How can an antibody grip a site where greasy side chains, exposed backbone and charged groups lie side by side? On YbdF, an uncharacterized protein from Escherichia coli O157:H7, the site mixes aromatic loops with lysine-bearing strands, so a binder must cover nonpolar surface without leaving polar groups unpaired.

Target sequence: MDKQSLHETAKRLALELPFVELCWPFGPEFDVFKIGGKIFMLSSELRGVPFINLKSDPQKSLLNQQIYPSIKPGYHMNKKHWISVYPGEEISEALLRDLINDSWNLVVDGLAKRDQKRVRPG

Starting antibody Fv: VH: QVQLQESGPGLVKPSQTLSLTCSFSGFSLNTLGVLVGWIRQPSGKGLEWLAHIFSDGSANYNPSLKSRLTISKDTSKNQVSLKITSVTAADTAVYFCARLDFESAIIDSWGQGTLVTVSS VL: DIQMTQSTSSLSASVGDRVTITCRASQSINKNLNWYQQKPGKAVKLLIYWADNLKSGVPSRFSGSGSGTDYTLTISSLQQEDFATYFCQQYNNSPYTFGQGTKLEIK

Predicted structure:
Amino acid sequence: MDKQSLHETAKRLALELPFVELCWPFGPEFDVFKIGGKIFMLSSELRGVPFINLKSDPQKSLLNQQIYPSIKPGYHMNKKHWISVYPGEEISEALLRDLINDSWNLVVDGLAKRDQKRVRPG
Amino acid sequence: QVQLQESGPGLVKPSQTLSLTCSFSGFSLNTLGVLVGWIRQPSGKGLEWLAHIFSDGSANYNPSLKSRLTISKDTSKNQVSLKITSVTAADTAVYFCARLDFESAIIDSWGQGTLVTVSS
Amino acid sequence: DIQMTQSTSSLSASVGDRVTITCRASQSINKNLNWYQQKPGKAVKLLIYWADNLKSGVPSRFSGSGSGTDYTLTISSLQQEDFATYFCQQYNNSPYTFGQGTKLEIK
């Protein structure tokens, strides 16, 4: 995944998920993607380098950080439960989709059951 | 128990720098996922958001005031500070500090506020 | 900036009444709206977040509703302790902006 396509690809993949909402509570440089009123993805730049933040299971987070050089502890976020994904050849669109879907599901699992049913009707 | 308390000078002369400190307990800025910020309420007017600071020290400012604002933190003291330069009577207000939950972007806790008057 | 308007600045009601306070945004804010209660001499208190979610510990007589640009706070049966000023606040976009407030006076 190259530097120029990370944000565009991540945005497209996130918006394919049900009931995703885009907003800008931290300013125009932060695209914030919510499900059920909670953030599951944030995109921004660090010193001109694009990144995305995603929620991750702590065990998967540690494993992915060992496997993928472009996956690091979450920037601005709880480092135990959040990762930052940077550009890198090892970051395929398929991997990015899996990480984004995992984040969406983890955030939904933490919502009240009524709200879970709203976003997972079936 | 989350608590935030503002302290400030009470009275500031025009053109000087206003300095405010928020002391808080029941959470730490070392705990990622929280921000601390400032909101003010001029007498007889509405609330105005000023700024907030992330645990890494980066800041988000109200663009209308950005050139005069500086927010900073002292994580070891559980304190966040705000400076406003070149104050005028328009800066007379009650100043609140508040905690923001990063994951929801919701302001979930406020201090009681401190009055600052700008007068000659 | 997104402007938030509370068209009623002051409202009088009796204990037991149903009270509704309205808030309008200058553009859609996608339910990214909070309601706050301000009492003299006390810290501002979050009542409702994300338009219709009750904050833990807040009495169930408080409720929120709305979408898009139009939002309401409802107190189903007014109590003596509910006299206060009520503000809406949007957090869809920075800078965060607030309604002018509605002062609720109990007869």

All structures and binding outcomes here are computed predictions, not experimental measurements. Numbering runs sequentially along each chain. Antibody residues are marked heavy or light, and unmarked residues belong to the target. Each variant is built on and compared with the reference, the best design so far.

Would heavy F102L with light D52S/N92H/N93S give a firmer hold? Heavy F102 rests against F26, L42 and M77. Light N92 pairs backbones with W24, light N93 grazes W24 and P25, and light D52 has no steady partner.

No, the predicted hold is about the same. Heavy L102 still covers F26 and M77, and light H92 adds packing on C23 and W24, but contacts lost elsewhere may offset this.

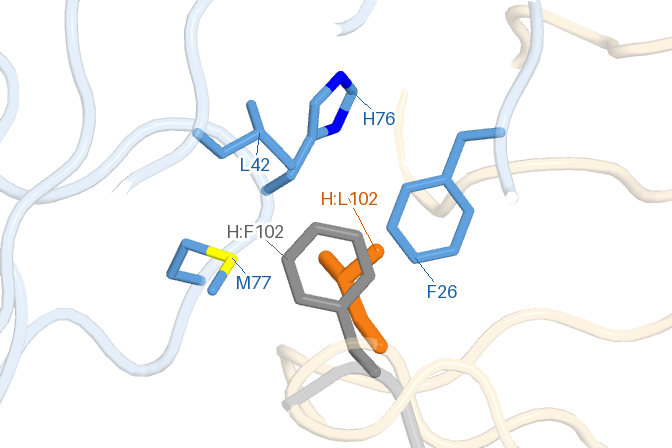
Heavy F102L, with the old side chain gray, the new one orange, and target F26, L42, H76 and M77 blue. Here and below, any dashes link polar atoms that lie close in one sampled model; the description keeps to bonds found in a majority of the models.

What would you anticipate from light N92Y alone, at the CDR-L3 position that pairs backbones with W24?

Essentially no change is predicted. Tyrosine keeps that bond, lies against C23 and W24, and hydrogen-bonds to the L22 backbone. The extra contacts bring no evident benefit, so the reference stays.

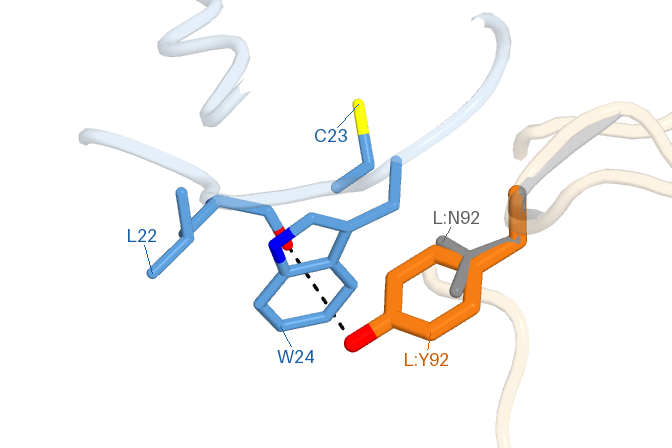
Light N92Y beside target L22, C23 and W24.

Good or bad for binding: heavy L32G/G33D/E103D with light N92Y? In CDR-H1, heavy L32 covers M77, N78 and K79, while heavy G33 grazes H76. Heavy E103 bonds to W82 and the I39 backbone, and light N92 to the W24 backbone.

Good, by prediction, and this becomes the reference. Heavy D33 hydrogen-bonds to N78 as heavy G32 gives up packing. Heavy D103 keeps I39 but releases W82, and light Y92 repeats its earlier contacts. A polar partner may suit N78 better than leucine does, though no mutation can take sole credit.

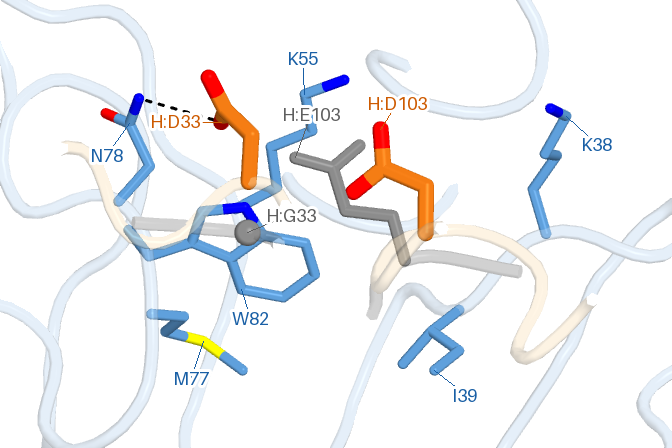
Heavy G33D/E103D with target K38, I39, K55, M77, N78 and W82.

Does heavy F54W, enlarging the CDR-H2 ring against F26 and H76, impair binding?

No, modelled binding is left intact. Tryptophan meets the same residues, so its extra surface apparently adds little.

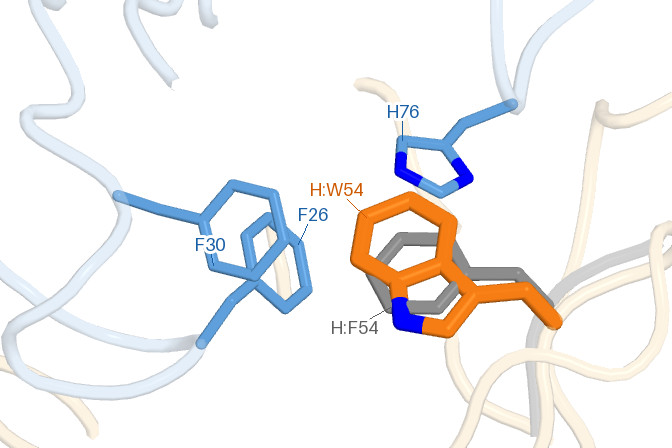
Heavy F54W near target F26, F30 and H76.

Does heavy T31N/G32L/D33T leave affinity intact? Heavy T31 and D33 both hydrogen-bond to N78, and heavy G32 only brushes that loop.

No, predicted affinity drops. Heavy L32 regains M77 and K79, but both bonds to N78 disappear, suggesting that the packing cannot replace them.

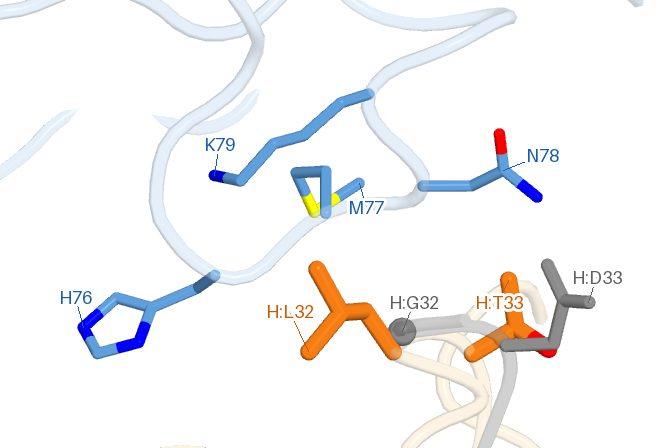
Heavy G32L/D33T facing target H76, M77, N78 and K79.

Would heavy T31N alone, where the backbone bonds to N78, tighten the grip?

No, the computed grip is about as before. A backbone bond to N78 persists, which points to the neighboring mutations, or the combination, as the cause of the preceding decline.

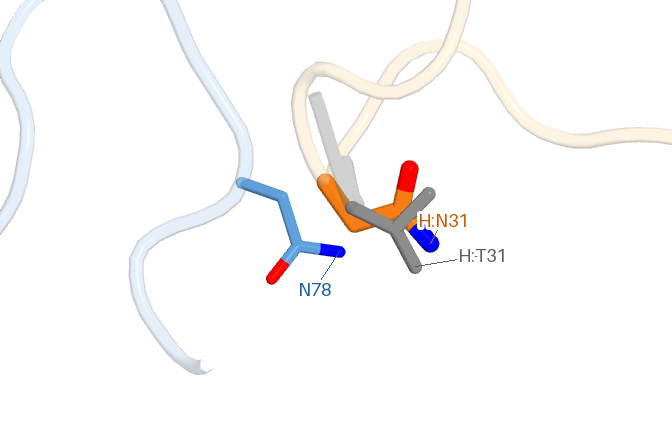
Heavy T31N beside target N78.

What would you expect from heavy F54G with light N32W/Y96L? Heavy F54 contacts F26 and H76, light N32 bonds to E21 and K34, and light Y96 both rests on P25 and bonds to its backbone.

A large decline is predicted. Light W32 spreads over E21, C23, K34 and G37 without the old hydrogen bonds, heavy G54 loses contact, and light L96 scarcely reaches P25. Stripping rings from around P25 and F26 is plausibly costly, but the effects are not separated.

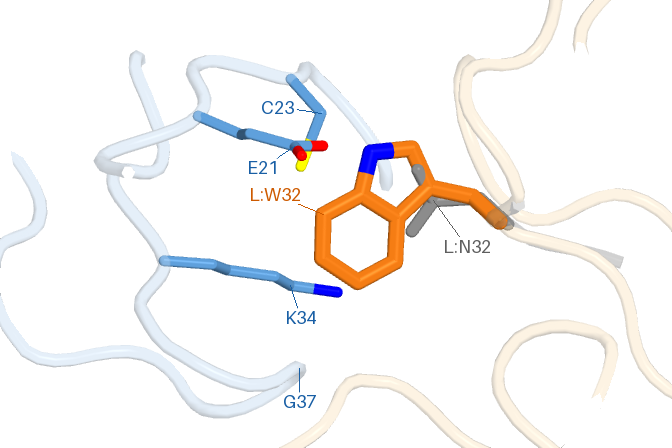
Light N32W among target E21, C23, K34 and G37.

Is heavy N60F good or bad for binding, given that this CDR-H2 asparagine hydrogen-bonds to the F26 backbone?

Good, in the prediction, and it is carried forward. Phenylalanine trades the bond for packing against F26. Burying that nonpolar residue probably pays more than a hydrogen bond that water can also supply.

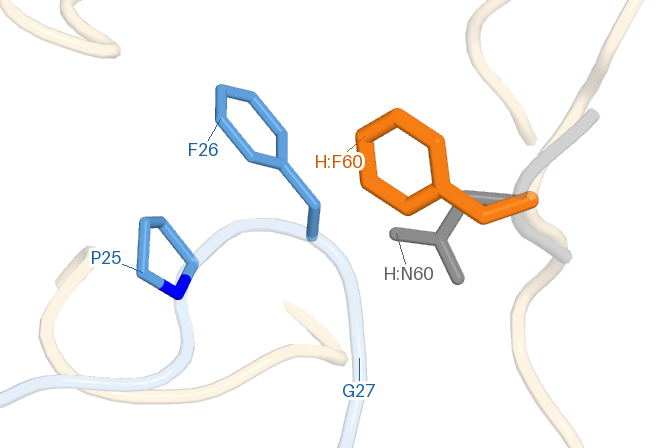
Heavy N60F with target P25, F26 and G27.

Does light N93S, shortening a side chain that now leans on W24, impair binding?

No, predicted binding holds level. Serine also lies against W24, so the amide seems dispensable.

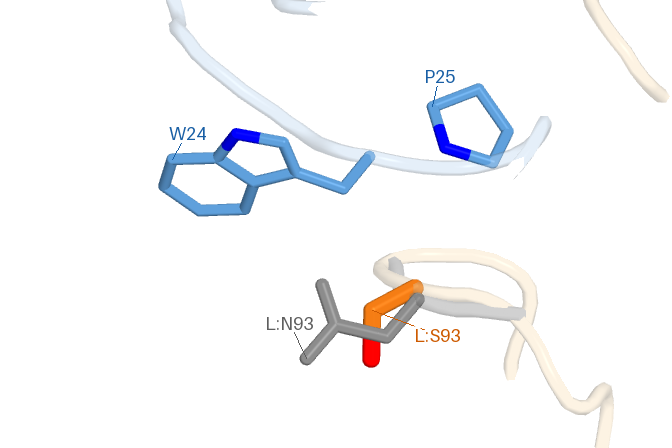
Light N93S beside target W24 and P25.

Does heavy T31N/F102A/S104T leave affinity unchanged? In CDR-H3, heavy F102 contacts F26, L42, M77 and W82, and heavy S104 makes a backbone bond to K34. Heavy T31 makes one to N78.

No, predicted affinity rises slightly, giving a new reference. Both bonds survive and heavy T104 adds packing on K38, while heavy A102 only skims the target. Threonine's extra methyl may help, and the large ring appears unnecessary in this combination.

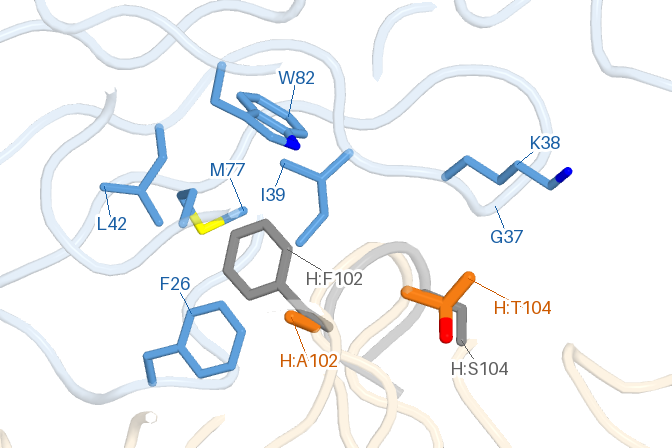
Heavy F102A/S104T with target F26, K38, I39, L42, M77 and W82.

Would heavy F60V, replacing a ring against F26, hold the target more firmly?

No, about as firmly, by prediction. Valine still contacts F26, suggesting that nonpolar character matters more here than aromaticity.

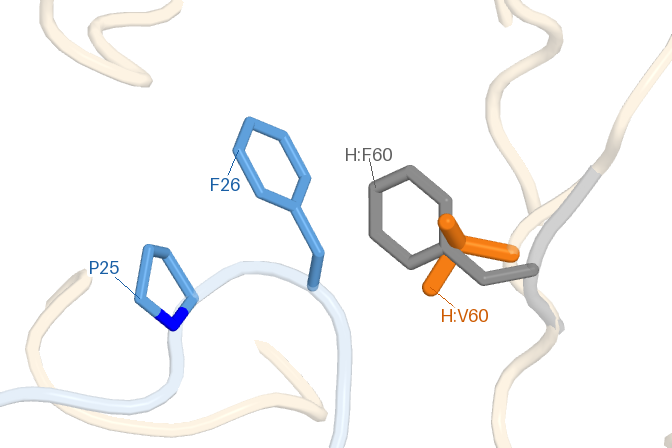
Heavy F60V near target P25 and F26.

What would you anticipate from heavy A102L with light Y92D/N93D? Heavy A102 skims F26, I39 and M77, light Y92 engages L22, C23 and W24, and light N93 leans on W24.

Essentially no computed change. Light D92 keeps the W24 backbone bond but sits near the like-charged E21, and both aspartates give up packing. Heavy L102 settles against F26 and M77, perhaps compensating.

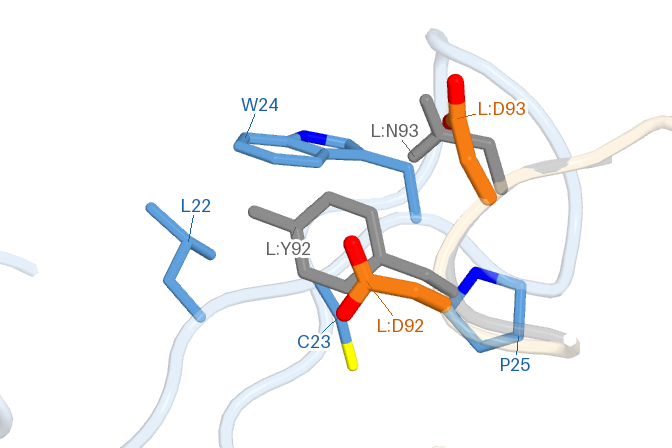
Light Y92D/N93D along target L22, C23, W24 and P25.

Good or bad: heavy G32L/T104S with light N30G/Y96R? Heavy G32 brushes the N78 loop, heavy T104 engages K34 and K38, light N30 rests on E21, and light Y96 holds P25.

Bad for predicted binding. Light R96 and G30 hardly reach their partners, and heavy S104 loses K38. Heavy L32 covers M77 and K79, but the bond from heavy D33 to N78 vanishes. Any of these losses could contribute.

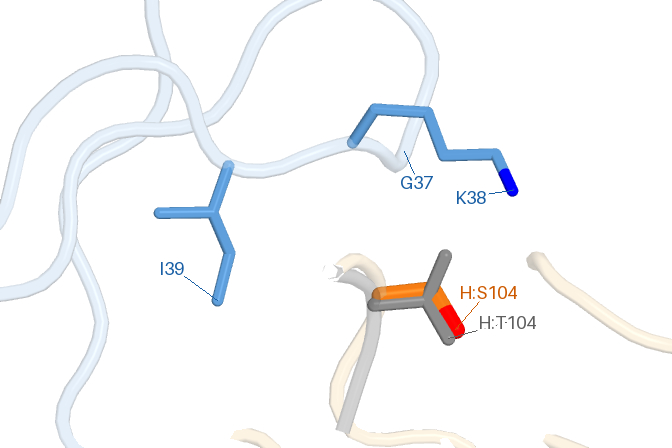
Heavy T104S beside target G37, K38 and I39.

Does heavy D56A with light W50T/N93E impair binding? Heavy D56 hydrogen-bonds to the side chain and backbone of H76, light W50 lies over G36 and G37, and light N93 touches W24.

Yes, modelled binding weakens slightly. Light E93 retains W24, but heavy A56 loses the bonds and light T50 has no steady contact. New hydrogen bonds, from heavy S58 to H76 and light S94 to G27, may soften the loss.

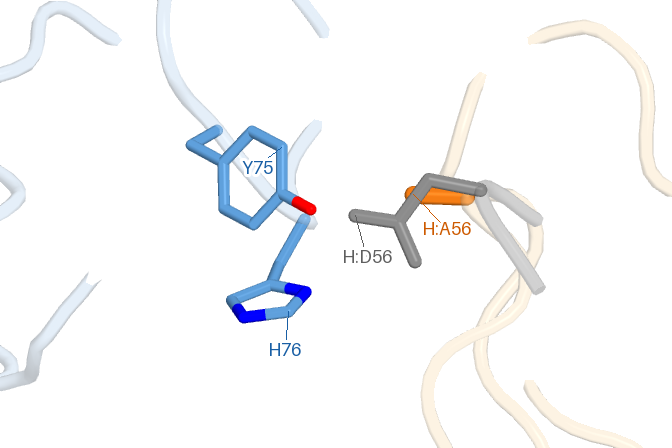
Heavy D56A near target Y75 and H76.

Does heavy N31T/F60N with light N93S leave affinity intact? The outgoing residues contact N78, F26 and W24, respectively.

No, predicted affinity falls. Heavy T31 keeps its bond, light S93 loosens on W24, and heavy N60 swaps F26 packing for a hydrogen bond. That swap is the likeliest cause, since the other exchanges are individually neutral in earlier references.

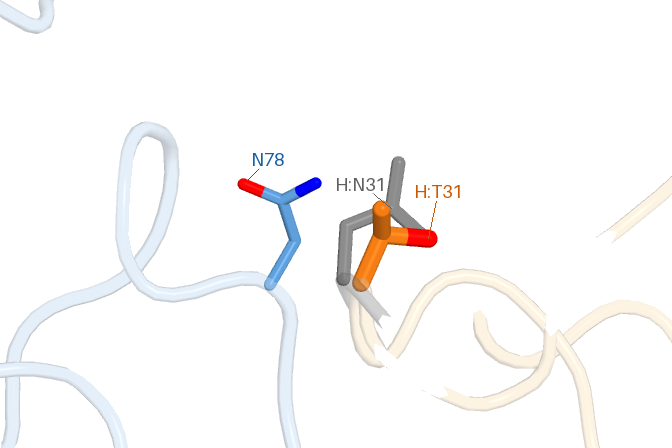
Heavy N31T beside target N78.

Would heavy N31V with light N30Y/N93I strengthen the hold? Heavy N31 makes a backbone bond to N78, while light N30 and N93 rest on E21 and W24.

No, the expected hold is about the same. Both light positions keep their partners, and heavy V31 loses its bond without evident net cost, suggesting that these positions are tolerant.

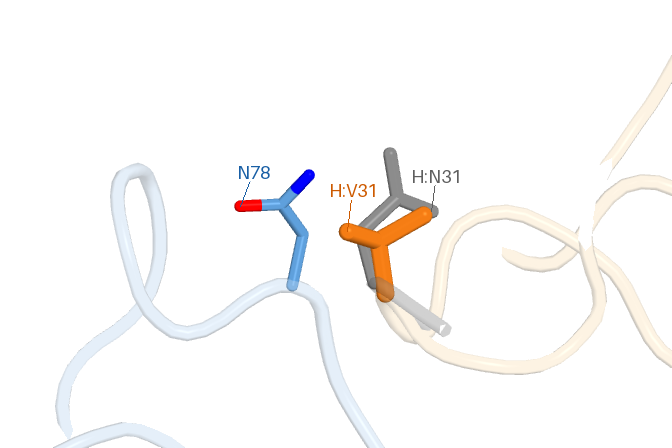
Heavy N31V beside target N78.

Which design comes out best? It carries heavy T31N/L32G/G33D/N60F/F102A/E103D/S104T and light N92Y, and is predicted to bind far better than the start, with a confidently modelled interface.

Final sequence: VH: QVQLQESGPGLVKPSQTLSLTCSFSGFSLNNGDVLVGWIRQPSGKGLEWLAHIFSDGSAFYNPSLKSRLTISKDTSKNQVSLKITSVTAADTAVYFCARLDADTAIIDSWGQGTLVTVSS VL: DIQMTQSTSSLSASVGDRVTITCRASQSINKNLNWYQQKPGKAVKLLIYWADNLKSGVPSRFSGSGSGTDYTLTISSLQQEDFATYFCQQYYNSPYTFGQGTKLEIK

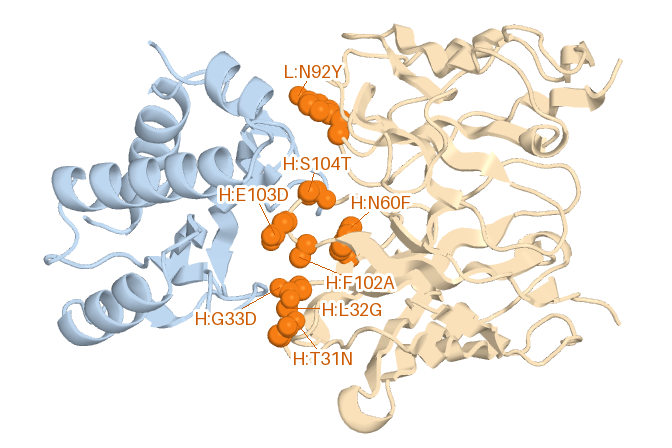
The final complex, with the target pale blue, the binder pale orange, and side chains that differ from the start as orange spheres.

What, then, does this target want? The predictions favor nonpolar cover around P25 and F26, supplied by rings at heavy 54 and light 96, alanine at heavy 105, and phenylalanine or valine at heavy 60, the position with the clearest isolated gain. Along H76 to N78 they favor polar partners: aspartates at heavy 56 and 33, with glycine at heavy 32, although that evidence comes from combined mutations.

Backbone bonds tie light 92 and 94 to W24, heavy 103 to I39 and heavy 104 to K34. In the best model, heavy D103 also forms a salt bridge with K55, light N32 bonds to K34, and light W50 covers G36 and G37. Extra bulk at heavy 54 or 102 shows no clear benefit. The predictions argue against asparagine at heavy 60, and against combinations that restore leucine at heavy 32, remove the aspartate bonds to H76 or N78, or strip the rings from heavy 54 and light 96.